Tuning an antibody against a Trametes cupin protein

The target is a cupin type-2 domain-containing protein from Trametes: MARFQPNTQPPKGFAIFRNIQELASESDKFRRVVWTGTHSQFVIMTVPVGGEIGQETHTVDQHLFFLSGKGQAIQDGTQTNEIHPGDLVIVPAGTLHNFKNLGPTPLIVATIYAPAEHKADTVHDSLEQGEKLEEEGKDEPPSWAKAK

The starting binder is an antibody Fv: VH: DVQLQESGPSLVKPSQTLSLTCSVTGDKRRVLVLSWIRKFPGNRLEYMGYVTFNGNTLYNPSLKSRISITRDTSKNQYYLDLNSVTTEDTATYYCANYKLKYWGQGTLVTVSA VL: DIVLTQSPATLSVTPGNSVSLSCRASQSIGNNLHWYQQKSHESPRLLIKYASLRLSGIPSRFSGSGSGTDFTLSINSVETEDFGMYFCQQSRNSPYTFGGGTKLEIK

In silico complex, binder last:
């Protein structure tokens, strides 16, 4: 049975994801969309050792729940904070941000965009592949999930 | 598609403030962080700093006390002020988005007596 | 500050030939190295990001390689429209810095 089956149509009821730490740890992809609603999107990320999420800004809010590993949150290119399992970082729309993996193991993140940022079935193998797909317009959220 | 355009005086006297405007038109979502870059005679490029959508700034330490980058979101305009200029500030000034993909056409500013 | 040293400063080439442009960083920057072209009276044009990822609309004769401290931009079968300045830029540390440029000119 496929472990990840993201919906590509508007959901009609709530979804249950049991033990999200185990779920997120089973993906080795840099970014994988798990669920997309009309107002938010649930995504899991694995940041490799020595890697980063990438310095960026977006027009949506993002909540990042750090599940495993040791990270560094970077606000506006200058303010840094160490991040550990159990921490939550909330990035308001428009904020320049990055997250680096500081530890010897993958940085595992469950994250929510509000509203959706990515295509409903997005899988990015790496930061670099993801940026290329975004540049090519191949990572847009569904029309029913876009900000109004 | 997004377009950036620099405007301002082409000649500034030493010790004065150099003031430039960057106007953004088109798809403004592609420019949430606005950067200023300058190119000196002799082709040296210097990243000057940026302002974020939320108004936060980062400045090159070499310009620290002289530079101010601000914005007016209602006009989709961004501003560069560089105080106490000298002839060494003569350069072509560009605005660009954070990832340096979308650039203005550049404006040459000469600082001379 | 991370210093980027580009070589050669000027490269003369006959159209149809291939060239390589070098960029060396003063410390490791991973793959955080980007390449720009600037022709006379134009703004810089981003060609390659993250050392090797060519942007949409950039001809396939352009390619980038390297990681850490040593990076190369290659142009296979140079065309007359390729002449101009080429700059590398690092995004590993603030402030971002640029190399001194390589001028590609007709031989």
């Amino acid at each position: 049975m496929a472990r990840f089956q993201p919906n590509t149509q508007p959901p009609k009821g709530f979804a249950i994801f049991r033990n999200i730490q185990e779920l997120a740890s089973e993906s080795d992809k840099f970014r994988r969309v798990v669920w997309t609603g009309t107002h938010s999107q649930f995504v899991i990320m694995t940041v490799p050792v020595g890697g980063e999420i990438g310095q960026e800004t977006h027009t949506v809010d993002q909540h990042l729940f750090f599940l495993s590993g040791k990270g560094q949150a970077i606000q506006d290119g200058t303010q840094t904070n160490e991040i550990h399992p159990g921490d939550l970082v909330i990035v308001p729309a428009g904020t320049l941000h990055n997250f680096k993996n500081l530890g010897p193991t993958p940085l595992i993140v469950a994250t929510i965009y509000a509203p959706a940022e990515h295509k409903a079935d997005t899988v990015h193998d790496s930061l670099e592949q993801g940026e290329k797909l975004e540049e090519e317009g191949k990572d847009e959220p569904p029309s029913w999930a876009k900000a109004k | 598609d997004v377009q950036l355009q620099e405007s301002g005086p082409s000649l500034v006297k030493p010790s004065q403030t150099l003031s430039l405007t960057c106007s953004v038109t088109g798809d403004k979502r592609r420019v949430l962080v606005l950067s200023w870059i300058r190119k000196f005679p002799g082709n040296r490029l210097e990243y000057m700093g940026y302002v974020t959508f939320n108004g936060n700034t980062l400045y090159n330490p070499s310009l620290k006390s002289r530079i101010s980058i601000t914005r007016d979101t209602s006009k989709n305009q961004y501003y560069l002020d560089l105080n106490s200029v000298t002839t060494e500030d003569t350069a072509t000034y560009y605005c660009a988005n954070y990832k340096l993909k979308y650039w203005g056409q550049g404006t040459l500013v000469t600082v001379s007596a | 500050d991370i210093v980027l040293t580009q070589s050669p400063a000027t490269l003369s080439v006959t159209p149809g030939n291939s060239v390589s442009l070098s960029c060396r960083a003063s410390q490791s920057i991973g793959n955080n190295l980007h390449w720009y072209q600037q022709k006379s009276h134009e703004s810089p044009r981003l060609l390659i990001k993250y050392a090797s990822l060519r942007l949409s609309g950039i001809p396939s004769r352009f390619s980038g390689s390297g990681s850490g401290t040593d990076f190369t931009l290659s142009i296979n079968s140079v065309e007359t429209e390729d002449f101009g300045m080429y700059f590398c830029q690092q995004s590993r540390n603030s402030p971002y810095t640029f190399g001194g440029g390589t001028k590609l000119e007709i031989k």

HC and LC mark the antibody's heavy and light chains, and residues without either label belong to the target. Numbering is sequential along each chain.

The site has two parts. One is mostly loops, including Glu52, Gln55, Thr57 to Thr59, Asp76 and Ala93 to Leu96, with Thr78 on a strand. The other is helical and acidic, with Glu128, Glu131 and Glu135 around Lys132. At the start, HC covers much of the loop region, while both chains reach the helical patch. All the complexes here are computer models, so structures and binding outcomes alike are predictions rather than measurements.

Each mutant is made from the best design so far, called the template, and compared with it.

Mutant 1. LC Asn32 to Lys, in CDR-L1, appears beneficial to predicted binding. The asparagine only grazes Glu52, whereas the longer, positively charged lysine forms a salt bridge with it, the likely source of the gain. Nearby, LC Leu53 shifts from Glu128 to Glu131 and Lys132, and LC Lys49 loses its bridge to Glu131. This mutant becomes the template.

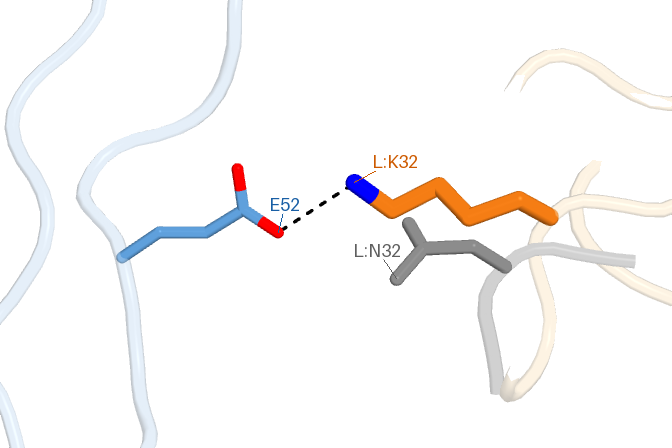
LC Asn32 to Lys beside target Glu52, with the old side chain in gray, the new one in orange and the target residue in blue. Dashes in these pictures mark polar contacts in a single prediction; only those that persist from model to model count as bonds in the text.

Mutant 2. With HC Tyr50 to Lys in CDR-H2 and HC Lys101 to Arg in CDR-H3, predicted affinity falls below the template's. The new lysine still rests against Leu96 but lacks the tyrosine's hydrogen bond to the Asp76 backbone. The arginine keeps its positive charge yet loses the salt bridge to Glu135 that HC Lys101 makes in the template. Either loss could matter, and both substitutions are dropped.

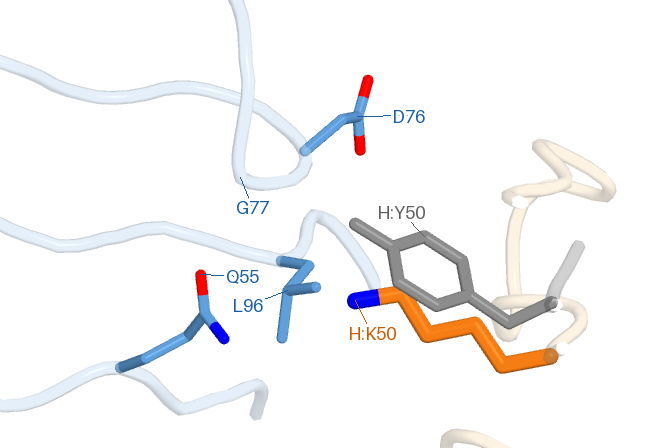
HC Tyr50 to Lys, with target Gln55, Asp76, Gly77 and Leu96.

Mutant 3. Computationally, the binder carrying LC Ser94 to Asn, in CDR-L3, binds about as well as the template. The serine has no lasting contact with the target, and the asparagine only brushes Gly77. This position seems peripheral, and the template keeps its serine.

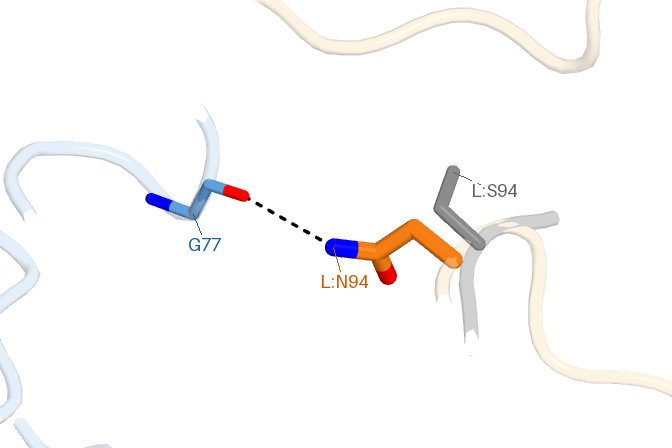
LC Ser94 to Asn, with target Gly77.

Mutant 4. Owing to LC Leu53 to Glu, in CDR-L2, the complex is predicted to weaken greatly. The leucine lies against Glu131 and Lys132. The mutant cannot be placed reliably on the target, so its contacts are unknown, but trading a nonpolar side chain for a negative one beside several glutamates plausibly causes repulsion. The leucine stays.

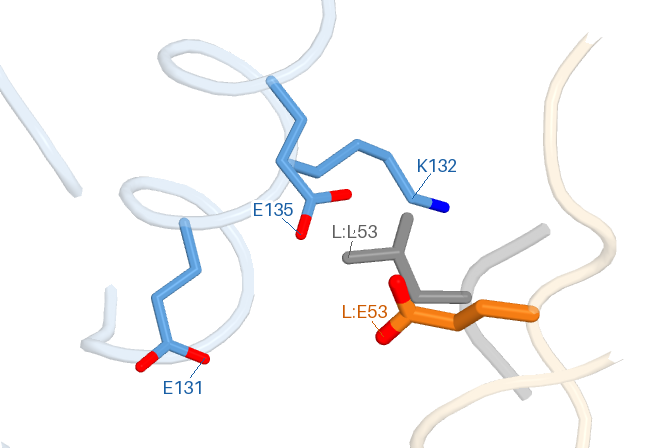
LC Leu53 to Glu, with target Glu131, Lys132 and Glu135.

Mutant 5. HC Asn54 to Arg, in CDR-H2, appears detrimental to modeled binding. The asparagine hydrogen-bonds to Thr95, while the arginine merely leans on it. Farther away, LC Ser56 loses its hydrogen bonding to Glu135. A long, charged side chain may fit this target loop less neatly than a compact polar one, and the template is unchanged.

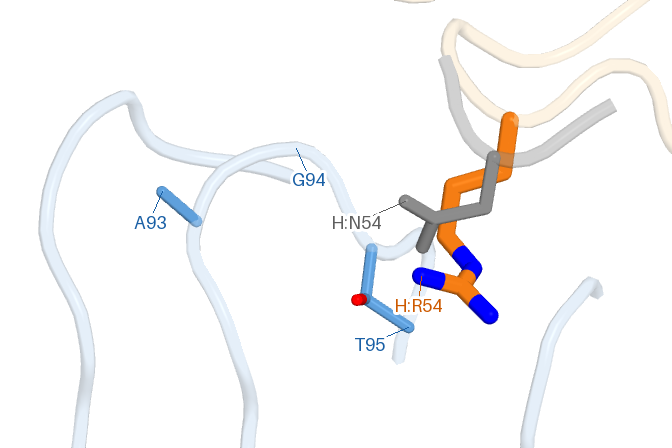
HC Asn54 to Arg, with target Ala93, Gly94 and Thr95.

Mutant 6. For HC Tyr50 to Asp together with HC Tyr98 to Val, in CDR-H3, computed affinity drops far below the template's. Both tyrosines touch Leu96, with HC Tyr50 hydrogen-bonding to the Asp76 backbone and HC Tyr98 to Gln55. The mutant has no dependable bound structure. Smaller side chains may leave Leu96 uncovered, and the new aspartate may repel Asp76, but the effects cannot be separated. Neither substitution is kept.

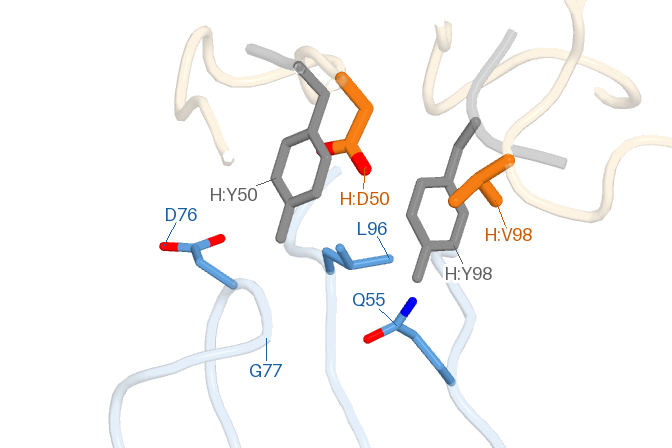
HC Tyr98 to Val and HC Tyr50 to Asp, with target Gln55, Asp76, Gly77 and Leu96.

Mutant 7. Computationally, the binder carrying HC Leu58 to Glu, in CDR-H2, binds less well than the template. The leucine sits against Thr78, which the glutamate hardly reaches. Threonine's methyl group probably favors a nonpolar neighbor over a charge that prefers water, and the leucine is retained.

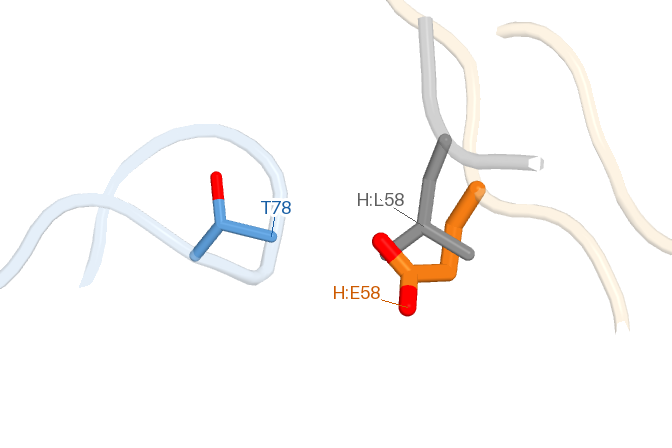
HC Leu58 to Glu, with target Thr78.

Mutant 8. Owing to HC Asn54 to His and HC Tyr98 to Asn, the modeled complex strengthens. The histidine exchanges the hydrogen bond to Thr95 for one to the Ala93 backbone and settles against Gly94 and Thr95. HC Asn98 gives up the tyrosine's hydrogen bond to Gln55 and only skims Gln55 and Leu96. However, LC Tyr96 now hydrogen-bonds to Gln55, which may compensate, and LC Lys49 regains its bridge to Glu131. Neither substitution can be credited alone, and both enter the template.

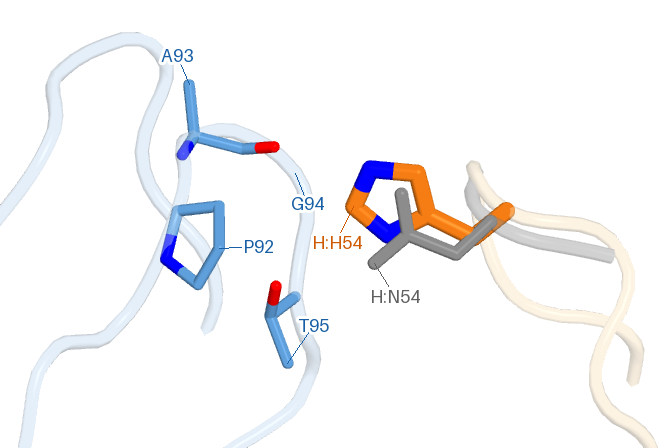
HC Asn54 to His, with target Pro92, Ala93, Gly94 and Thr95.

Mutant 9. HC Asn56 to Ser, in CDR-H2, combined with LC Leu53 to Glu appears severely detrimental to predicted binding. The serine preserves the asparagine's hydrogen bond and packing with Asp76. The glutamate loses the leucine's contact with Lys132 and sits close to Glu128 and Glu131. Charge repulsion is the likelier cause, since this glutamate also does badly by itself in mutant 4. The pair is discarded.

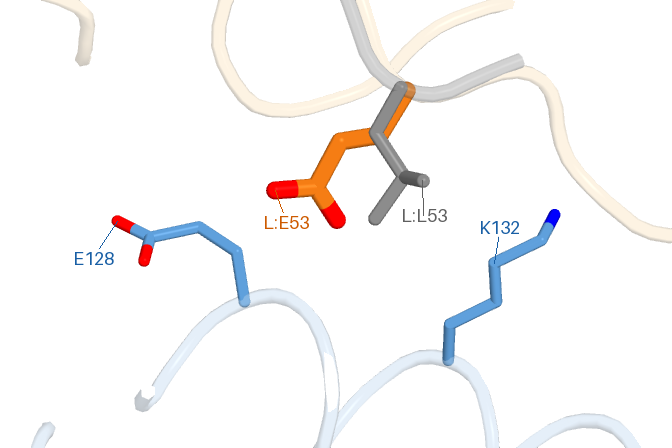
LC Leu53 to Glu, with target Glu128 and Lys132.

Mutant 10. With HC Asn98 to Leu and, in CDR-L2, LC Leu55 to Arg, predicted affinity improves over the template. HC Leu98 makes fuller contact with Gln55 than the asparagine does. LC Arg55, like the leucine before it, scarcely meets Glu135. Closer packing could explain the gain, but so could extra positive charge near the acidic patch. Both substitutions are carried forward.

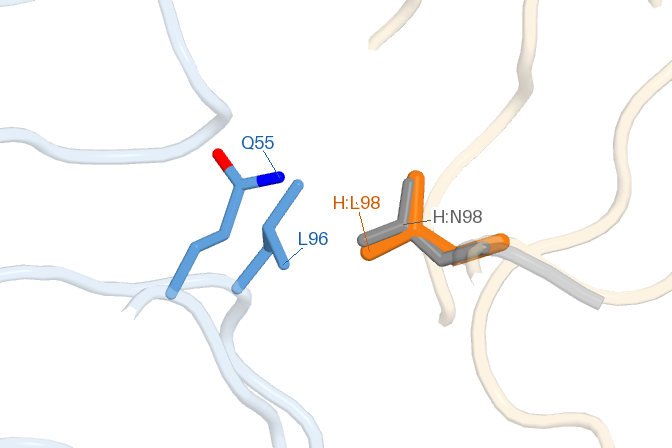
HC Asn98 to Leu, with target Gln55 and Leu96.

Mutant 11. Computationally, the binder carrying HC Thr52 to Lys in CDR-H2 and LC Tyr50 to Arg in CDR-L2 binds far less well than the template. The threonine nestles against Asp76 and Leu96, and the tyrosine against Glu131. No trustworthy arrangement emerges for the mutant. Both new charges look complementary to nearby acids, so the trouble may be crowding or lost packing. The template stands.

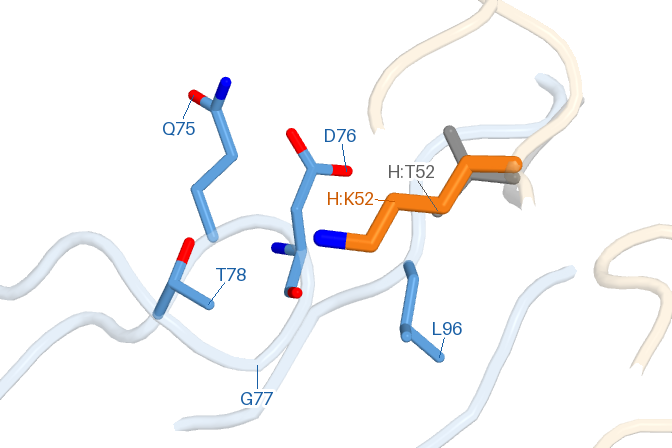
HC Thr52 to Lys, laid onto the template's pose, with target Gln75, Asp76, Gly77, Thr78 and Leu96.

Mutant 12. After LC Arg92 to Glu, in CDR-L3, the complex is expected to hold about as before. The arginine lies near the similarly charged Lys100. Glutamate removes that pairing but finds no stable partner, which suggests that charge matters little here. The substitution is not adopted.

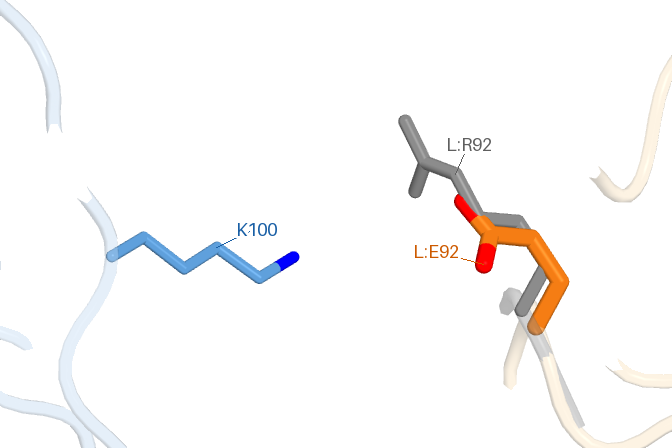
LC Arg92 to Glu, with target Lys100.

Mutant 13. HC His54 to Arg plus HC Lys99 to His, in CDR-H3, appears strongly detrimental to computed binding. The arginine keeps the template's hydrogen bonds to the Ala93 backbone and Thr95 but no longer packs against Thr95. HC His99 still bonds to the Gln55 backbone but, being shorter and mostly neutral, lacks the lysine's salt bridge to Glu131. HC Phe53 also leaves Gly94, and HC Asn56 loses its hydrogen bond to Asp76. Both substitutions may contribute, and neither is kept.

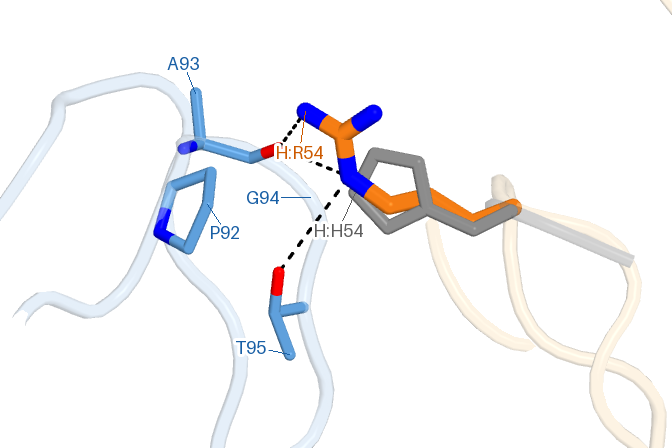
HC His54 to Arg, with target Pro92, Ala93, Gly94 and Thr95.

Mutant 14. For HC Arg29 to Asn, in CDR-H1, together with LC Arg55 to His, modeled affinity is lower than the template's. The asparagine maintains contact with Thr59, and the histidine turns a glancing touch on Glu135 into a hydrogen bond, so the contacts do not explain the decline. Losing positive charge opposite an acidic site is one possibility. Both arginines remain.

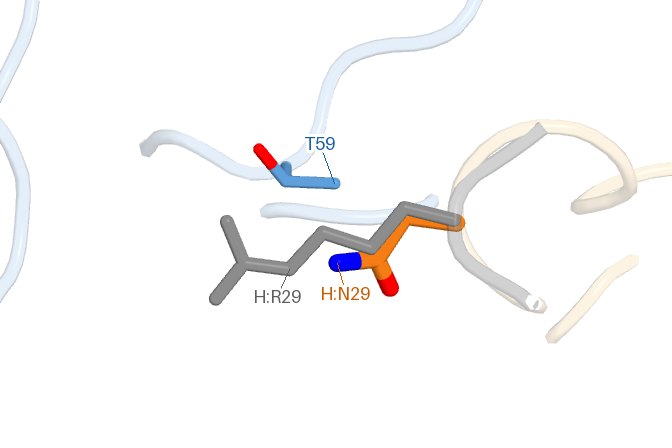
HC Arg29 to Asn, with target Thr59.

Mutant 15. Computationally, the binder carrying LC Leu53 to Ile binds better than the template. The leucine contacts Glu131 and Lys132, and the isoleucine extends that footprint to Glu135. The two side chains are equal in size and both nonpolar, so branching closer to the backbone probably suits the shape of the helical surface. This mutant becomes the template.

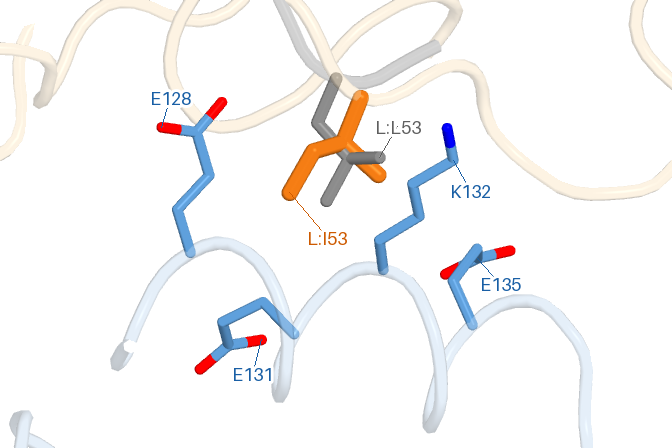
LC Leu53 to Ile, with target Glu128, Glu131, Lys132 and Glu135.

Mutant 16. Owing to HC Leu32 to Arg and HC Val33 to Leu, both in CDR-H1, the predicted complex weakens sharply. The arginine touches Thr59 in place of Thr57 and His58. HC Leu33 still meets Leu96, but HC Thr52 loses contact with that residue, and HC Lys99 loses its hydrogen bond to the Gln55 backbone. Added bulk from either substitution may unsettle the neighboring loops, and both are dropped.

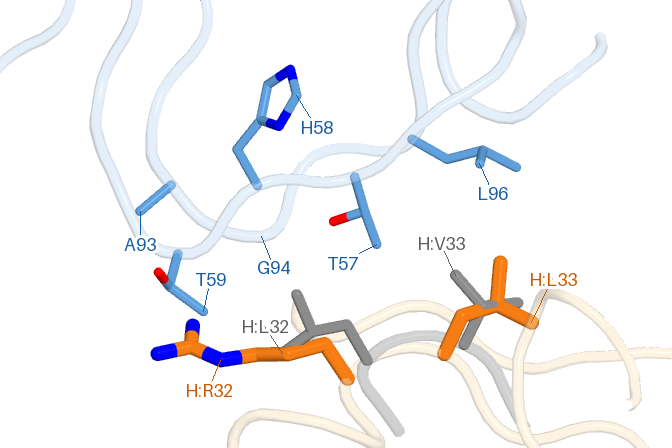
HC Leu32 to Arg and HC Val33 to Leu, with target Thr57, His58, Thr59, Ala93, Gly94 and Leu96.

The best design overall is mutant 15, which has a confidently modeled interface and is predicted to bind far better than the start. It carries HC Asn54 to His, HC Tyr98 to Leu (by way of Asn), LC Asn32 to Lys, LC Leu53 to Ile and LC Leu55 to Arg.

Its sequence is: VH: DVQLQESGPSLVKPSQTLSLTCSVTGDKRRVLVLSWIRKFPGNRLEYMGYVTFHGNTLYNPSLKSRISITRDTSKNQYYLDLNSVTTEDTATYYCANLKLKYWGQGTLVTVSA VL: DIVLTQSPATLSVTPGNSVSLSCRASQSIGNKLHWYQQKSHESPRLLIKYASIRRSGIPSRFSGSGSGTDFTLSINSVETEDFGMYFCQQSRNSPYTFGGGTKLEIK

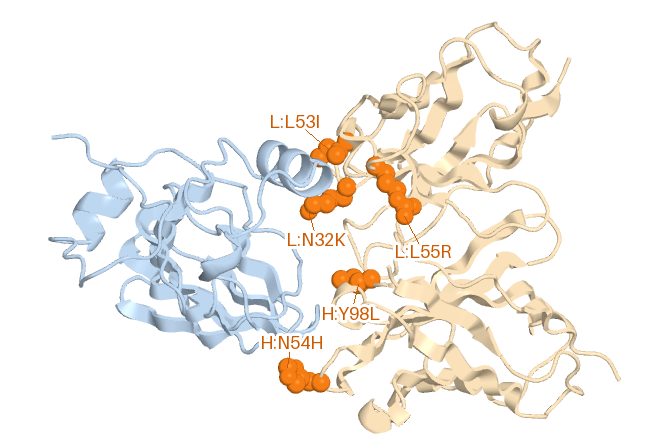
The final complex, with the target in pale blue, the binder in pale orange and the side chains that differ from the start as orange spheres.

So what does this target want from a binder? Over the loops, the predictions favor close packing by mostly uncharged side chains. HC Val33, HC Tyr50, HC Thr52 and HC Leu98 surround Leu96, while HC Leu32 covers Thr57 and His58, and HC Leu58 meets Thr78. Polar groups complete the fit: HC Tyr50 and HC Asn56 hydrogen-bond to Asp76, HC Lys99 and LC Tyr96 do so to Gln55, and the compact HC His54 rests on Thr95.

Opposite the glutamates, the predictions favor well-placed positive charges, with LC Lys32 reaching Glu52, LC Lys49 reaching Glu131 and Glu135, and HC Lys101 reaching Glu135. They also favor a branched nonpolar side chain against the helical patch at LC position 53, where isoleucine does best of those tried.

The clearest things to avoid are glutamate at LC position 53 and, less severely, glutamate at HC position 58 or arginine at HC position 54. Paired substitutions also caution against replacing HC Tyr50 with a charged residue or enlarging HC positions 32, 33 and 52. Even on this acidic site, added positive charge seems to help predicted binding only where it leaves the fit intact.